# Design review: a minibinder against a bacterial DUF4325 domain-containing protein

Target, a bacterial DUF4325 domain-containing protein: MKIINIRENFSRYPAGRYRADGPYNGEKFREELLVPALSEAIDKGEKVKVELDGVRGYNSSFLEEAFGGLVRSGKFASTRDLSERFEFVSTDKSLIEEIRGYMEEATPAVAQ

Starting minibinder, 67 residues: SEIERLLDKFMNMEFKKRDLRRLIELYEQAKRRGLEEDREELEEIMPQIEWYLKNRFPDEEEEEEEQ

Predicted structure:
């Protein structure tokens, strides 16, 4: 099982949506950590575990770009229920619901 | 606390250059005063603060001009 601990593997201070917004932005997290981990996990029939605690906080733009952006990218369009390929670990269950909501509400727009 | 307020502004991308300079100042104070928890927390954010000062505010001068 692929495990991503955001505090340890990315940043305690994730902020911003795009690369121009800072060094630990949602686009970077998506492209450099989520995409490779999810690609590998799907190939193995596994989930990606994402450990969310220990971070100073999460901005909605960061989360939406990281997770909603997965859907918008179209890279995983053949994977049913992409949101369920993740196991989220946090004491804050509303954070988990927020993240899943971003994935459920996003639509592929990359073809344009 | 002042550190918590400034970190909240940072996480929401609502900071100005002066806020970043204040965080640096607080980090330097924590080092001088032996405030270990503050020092450790602020030390972790310093690379990101430096990135913003270099990349988002590269040529802004508050008080010093050429000369």

The site centred on the target's stretch from S11 to Y24, much of it loop, together with its R7 and R56. The binder's helix 1 lay against target Y13, P14 and R56, and the following loop reached target A15, G16 and D21. Helix 3 ran from target R7 and R12, past Y13, to the D21–Y24 segment. Both chains had an arginine at position 56.

All structures and outcomes here were computed rather than measured, with each effect judged by comparing predicted interfaces. Each step made one replacement in the parent, the best binder up to that point.

## The two flanks: target R56 and D21

Step 1 was E4D, in helix 1, where the glutamate made a salt bridge and a backbone hydrogen bond with target R56. The predicted verdict was a gain, and D4 was carried forward. Aspartate kept both interactions, and binder E41 gained a salt bridge to the same arginine. The shorter acid may have held that arginine where more partners could reach it.

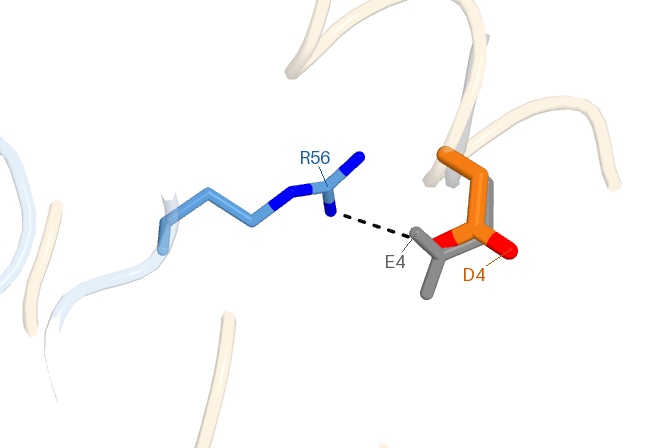
E4D beside target R56, with the old side chain in gray, the new one in orange and the target in blue. Throughout, dashed lines are the polar contacts of just the one model drawn; the text follows the consensus of the predictions, so the two can differ.

Step 2, Y52V, replaced a helix 3 tyrosine that lay against target D21, G22 and P23 and hydrogen-bonded to the D21 backbone. Given valine, the binder was expected to bind better, and this became the parent. Valine only grazed those residues, and hydrogen bonds from binder E41 to target Y13 and binder Q48 to target S11 disappeared. However, binder E44 settled against target R12 and Y13, and binder R56 formed a salt bridge with target D21. Removing the bulky ring perhaps let the helix seat more favorably.

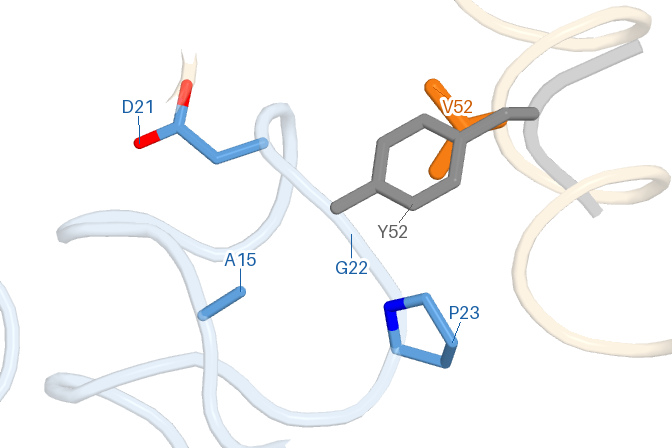
Y52V with target A15, D21, G22 and P23.

Step 3, R56G, changed the helix 3 arginine that now rested on target D21 and paired with its charge. The replacement was predicted to weaken binding and was dropped. Glycine made only a glancing contact with target A20. Losing the D21 interaction probably contributed, as may glycine's tendency to loosen a helix.

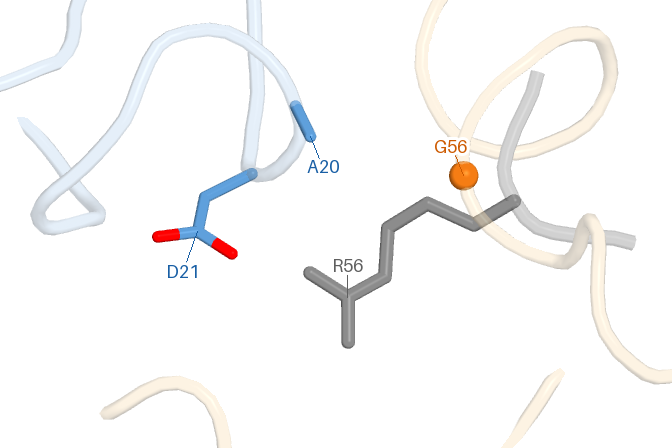
Binder R56G with target A20 and D21.

Step 4 tried R56P at the same binder arginine, still paired with target D21. This variant showed a predicted loss of affinity, so arginine stayed. Proline found no lasting contact with the target, although binder E41 recovered its backbone hydrogen bond to target Y13. Proline cannot pair with an acid and, lacking an amide hydrogen, may also have disturbed the helix.

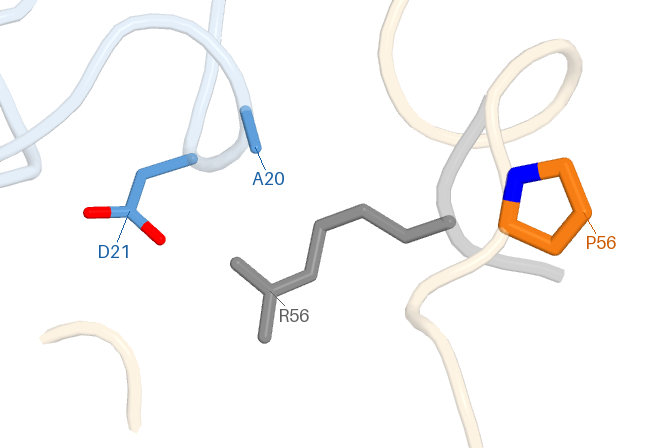
Binder R56P with target A20 and D21.

## The centre: around target Y13

Step 5 was Q48L, in helix 3. The glutamine hydrogen-bonded to the backbone of target Y13 and lay against P23 and Y24. Under this replacement the modelled interface became weaker, and the parent stood. Leucine touched all three residues but could not make the hydrogen bond, suggesting that nonpolar contact was a poor substitute for a partner to the target's backbone.

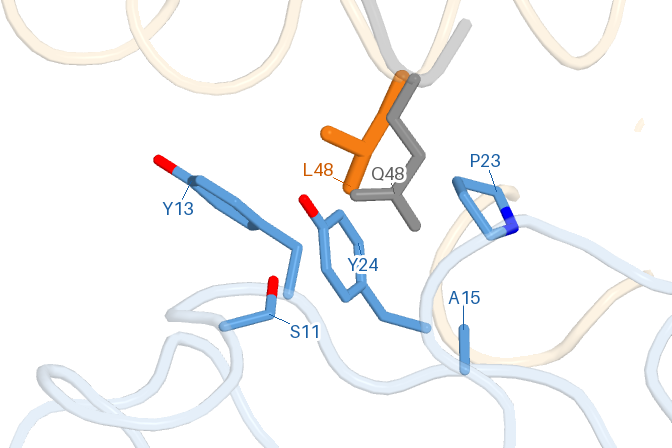
Q48L with target S11, Y13, A15, P23 and Y24.

Step 6, M11F, changed the helix 1 methionine nestled against target Y13, P14 and R56. The computed verdict was a large loss, and methionine was retained. The binder could not be placed reliably, so no new contacts could be read. A rigid ring may not have fitted where a flexible chain had.

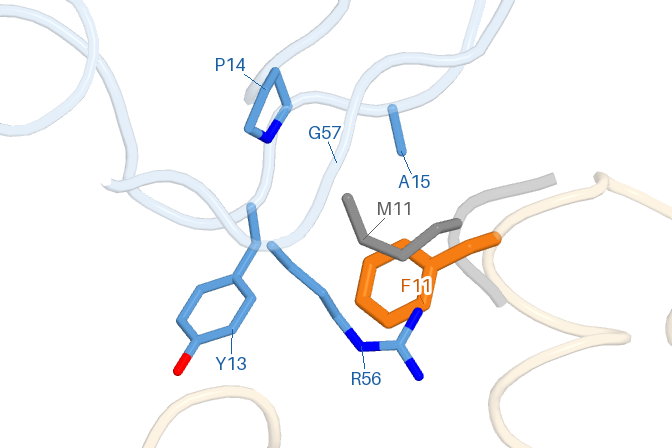
M11F with target Y13, P14, A15, R56 and G57.

Step 7, E41N, replaced the helix 3 glutamate that formed a salt bridge with target R56. With asparagine, the binder was expected to bind about as well as before, and the parent was unchanged. The salt bridge gave way to a backbone hydrogen bond to target Y13. Either the two roughly balanced or neither mattered much.

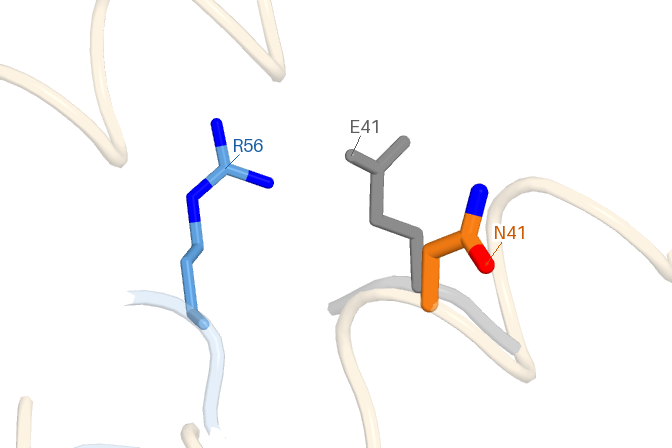
E41N with target R56.

Step 8, M11T, returned to the methionine contacting target Y13, P14 and R56. Threonine was predicted to weaken binding and was not kept. It still touched Y13 and R56 but no longer P14, and binder N12 lost a hydrogen bond to target N59. Taken with M11F, this suggested that the position needed both reach and flexibility.

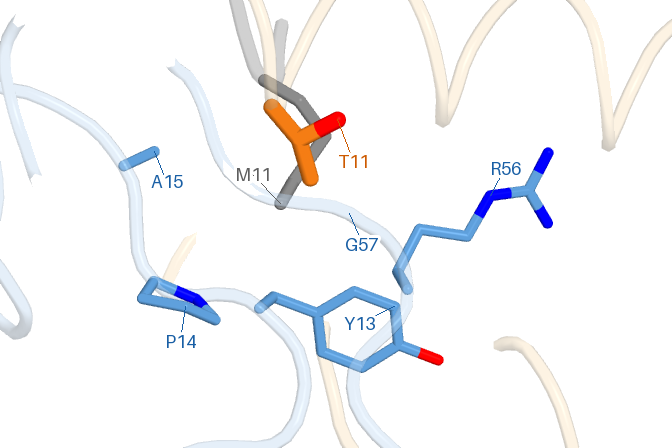
M11T with target Y13, P14, A15, R56 and G57.

Step 9 was I45L, at a helix 3 isoleucine resting on target Y13. The variant showed a predicted gain in affinity and became the parent. Leucine lay against the same tyrosine, and binder E41 regained its backbone hydrogen bond to it. Leucine branches farther from the backbone and suits helices better, which may have improved the fit without adding volume.

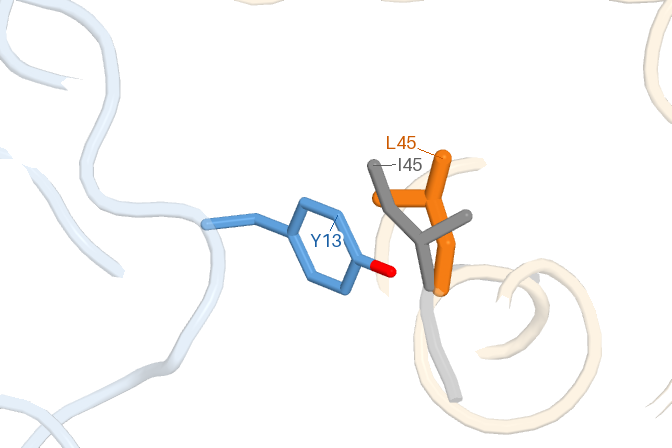
I45L with target Y13.

## The target's Y13–Y24 stretch

Step 10, M13S, changed the binder's loop methionine, which covered target A15, G16 and D21. The modelled interface became weaker, and the replacement was discarded. Serine merely brushed G16, while binder R56 exchanged its salt bridge with target D21 for a hydrogen bond to that residue's backbone. Serine was probably too short to cover this patch.

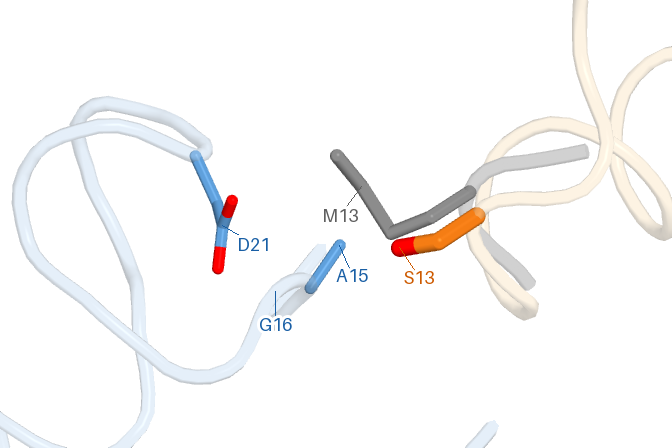
M13S with target A15, G16 and D21.

Step 11, L45F, replaced the newly adopted leucine against target Y13. The predicted verdict was a large loss, so leucine remained. No dependable arrangement of the complex emerged. Since isoleucine and leucine had both been accommodated, crowding by the larger ring was a plausible cause.

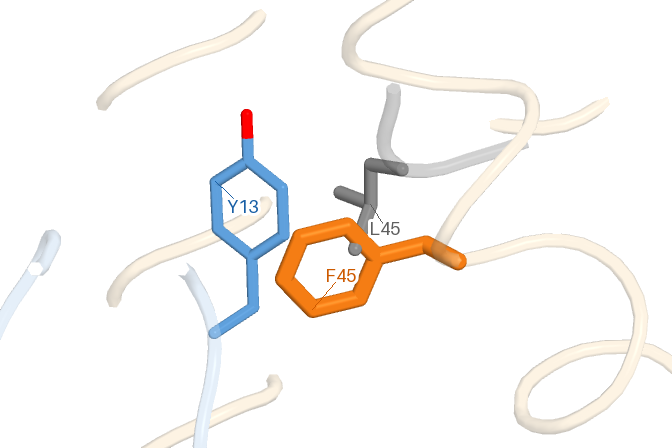
L45F with target Y13.

Step 12, M13E, put an acid in place of the methionine over target A15, G16 and D21. Given glutamate, the binder was expected to bind much as before, and methionine stayed. Glutamate contacted only G16. Binder R56 again traded its salt bridge for a hydrogen bond to the target D21 backbone, and binder E44 lost its packing against target R12. The contacts did not explain why these losses were tolerated, though glutamate's length may have preserved cover that serine could not.

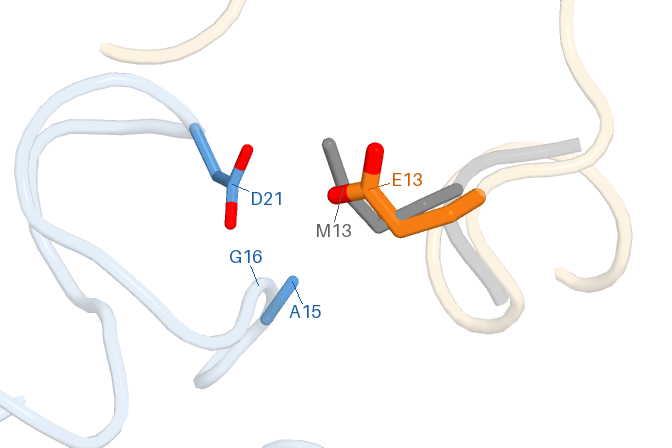
M13E with target A15, G16 and D21.

Step 13 was Q48F, at the glutamine that bonded to the target Y13 backbone and touched P23 and Y24. It was predicted to weaken binding greatly and was dropped. Phenylalanine reached more of the target, touching Y13, A15, G22, P23 and Y24, but the hydrogen bond was gone, as was binder E44's packing against target R12. As with leucine, the missing polar partner was a likely cause, perhaps compounded here by bulk.

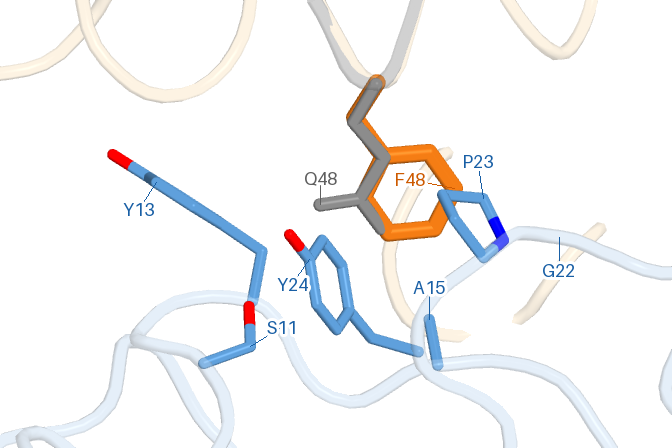
Q48F with target S11, Y13, A15, G22, P23 and Y24.

Step 14, R56E, reversed the charge of the binder arginine paired with target D21. The variant showed a large predicted loss of affinity and was not adopted. Its position on the target was too uncertain to assign contacts. Repulsion from D21 could explain why glutamate fared worse than uncharged glycine or proline.

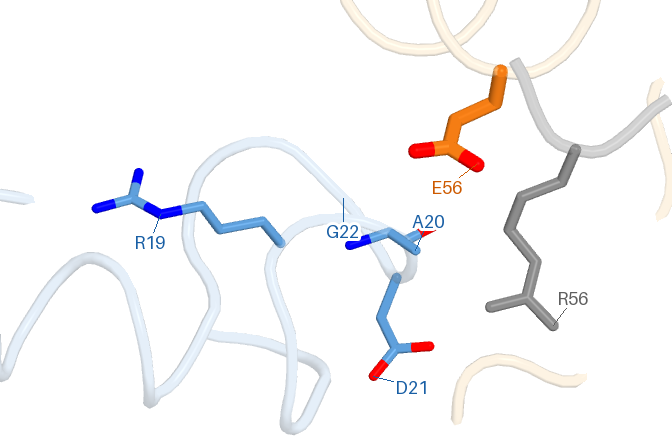
Binder R56E with target R19, A20, D21 and G22.

## The target's arginines and the A15–G16 patch

Step 15, L7S, replaced the helix 1 leucine lying against target R56. Under this replacement the modelled interface became much weaker, and leucine was retained. Serine scarcely reached the arginine, and a restored hydrogen bond from binder Q48 to target S11 did not compensate. Arginine has a long hydrocarbon stem, and this one apparently needed nonpolar cover as well as acidic partners.

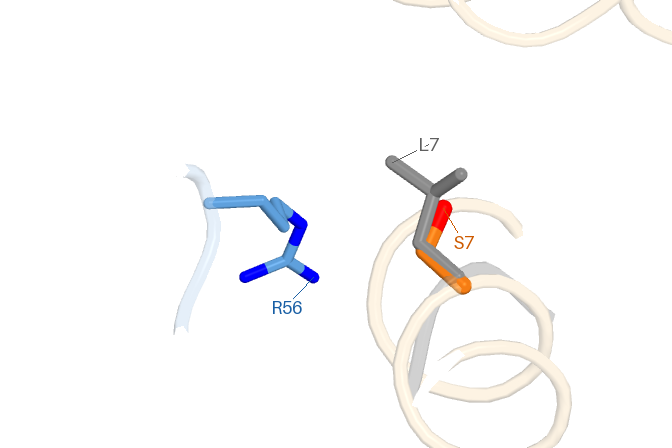
L7S with target R56.

Step 16 was E41M. In this parent, the glutamate had both a salt bridge with target R56 and a backbone hydrogen bond to target Y13. The computed verdict was a gain, and M41 was carried forward. Methionine gave up the salt bridge, kept the backbone bond and settled against target R12. Binder E40 also formed a salt bridge with R12, and binder Q48 regained its hydrogen bond to target S11. Asparagine had already suggested that the charge was dispensable, so the benefit probably came from the added contacts around R12.

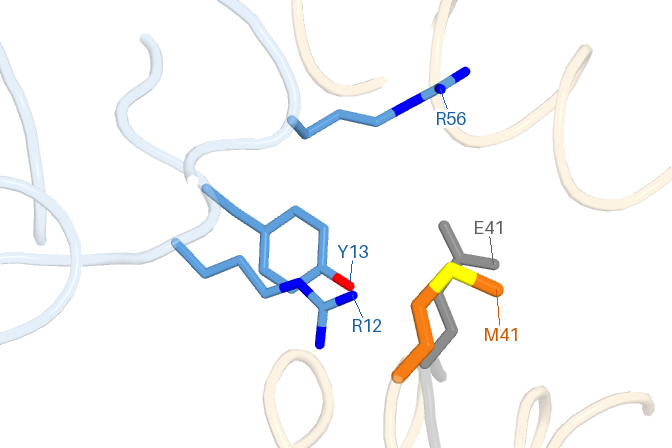
E41M with target R12, Y13 and R56.

Step 17, M13L, revisited the methionine covering target A15, G16 and D21. With leucine, the binder was expected to bind about equally well, and the parent stood. Leucine covered the same residues, though binder R56 lost its salt bridge with target D21. A similarly sized nonpolar chain seemed an adequate substitute, and that salt bridge alone did not appear essential.

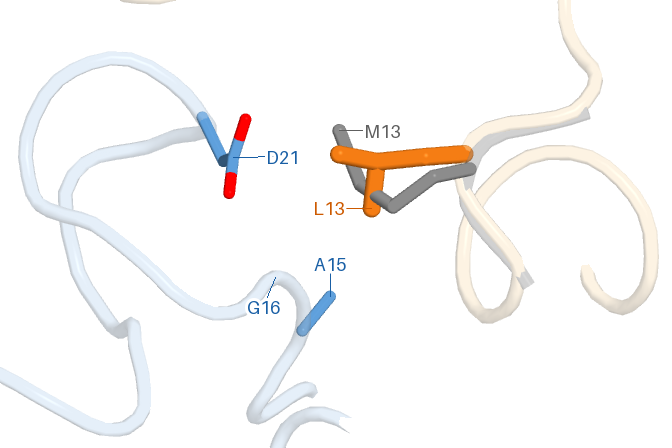
M13L with target A15, G16 and D21.

Step 18 repeated M13S on the parent carrying M41, where the loop methionine still lay over target A15, G16 and D21. Serine was again predicted to weaken binding and was not kept. It only skimmed G16, and both the binder Q48 bond to target S11 and the binder R56 salt bridge to target D21 were lost. That bridge had also vanished with the tolerated glutamate and leucine, so serine's small size remained the likelier cause.

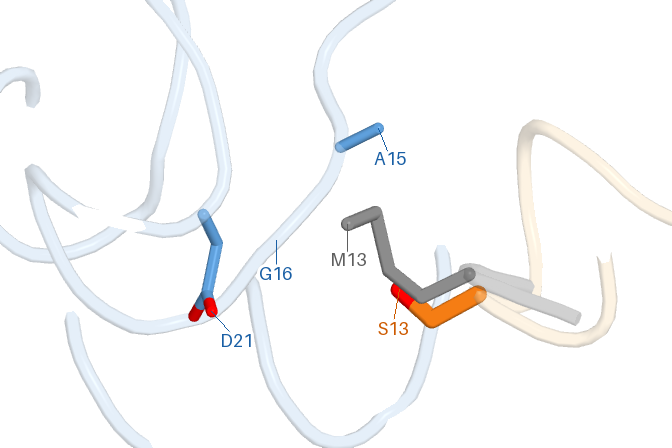
M13S with target A15, G16 and D21.

## The interface as a whole

The best design carried E4D+E41M+I45L+Y52V. It was predicted to bind far better than the starting design, and its interface was modelled with confidence.

Best design: SEIDRLLDKFMNMEFKKRDLRRLIELYEQAKRRGLEEDREMLEELMPQIEWVLKNRFPDEEEEEEEQ

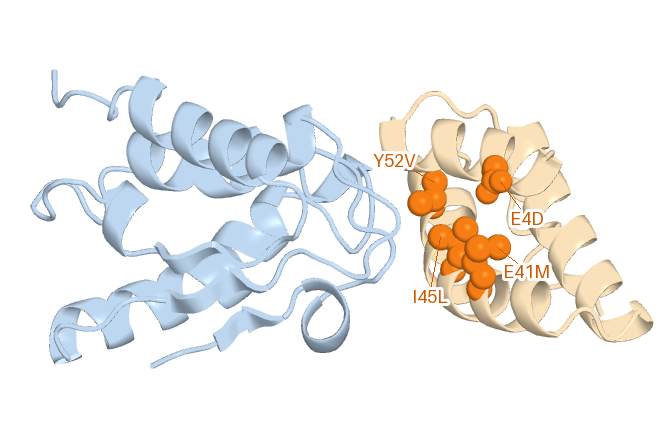
The whole final complex, with the target in pale blue, the binder in pale orange and the side chains that differ from the start as orange spheres.

Around target R56, the predictions favored acids combined with nonpolar cover: aspartate over glutamate at binder position 4, leucine at 7, and a flexible methionine at 11 that also reached target Y13 and P14. At target Y13, they favored leucine at binder position 45 and a hydrogen-bonding glutamine at 48. At target R12, they favored binder M41, with E40 and E44 supplying salt bridges. Near target D21, they favored arginine at binder position 56, valine over tyrosine at 52, and a side chain longer than serine at 13, where methionine, leucine and glutamate fared similarly. Binder D8, N12, E40, E44 and W51 all contacted the target but were never varied, so their importance was untested.

The predictions argued most strongly against phenylalanine at binder positions 11, 45 and 48, serine at 7 and glutamate at 56. They also disfavored threonine at 11, serine at 13, leucine at 48, and glycine or proline at 56. Overall, they favored medium-sized nonpolar side chains against the target's Y13 and its arginines, complementary charges nearby, and a polar partner for the Y13 backbone.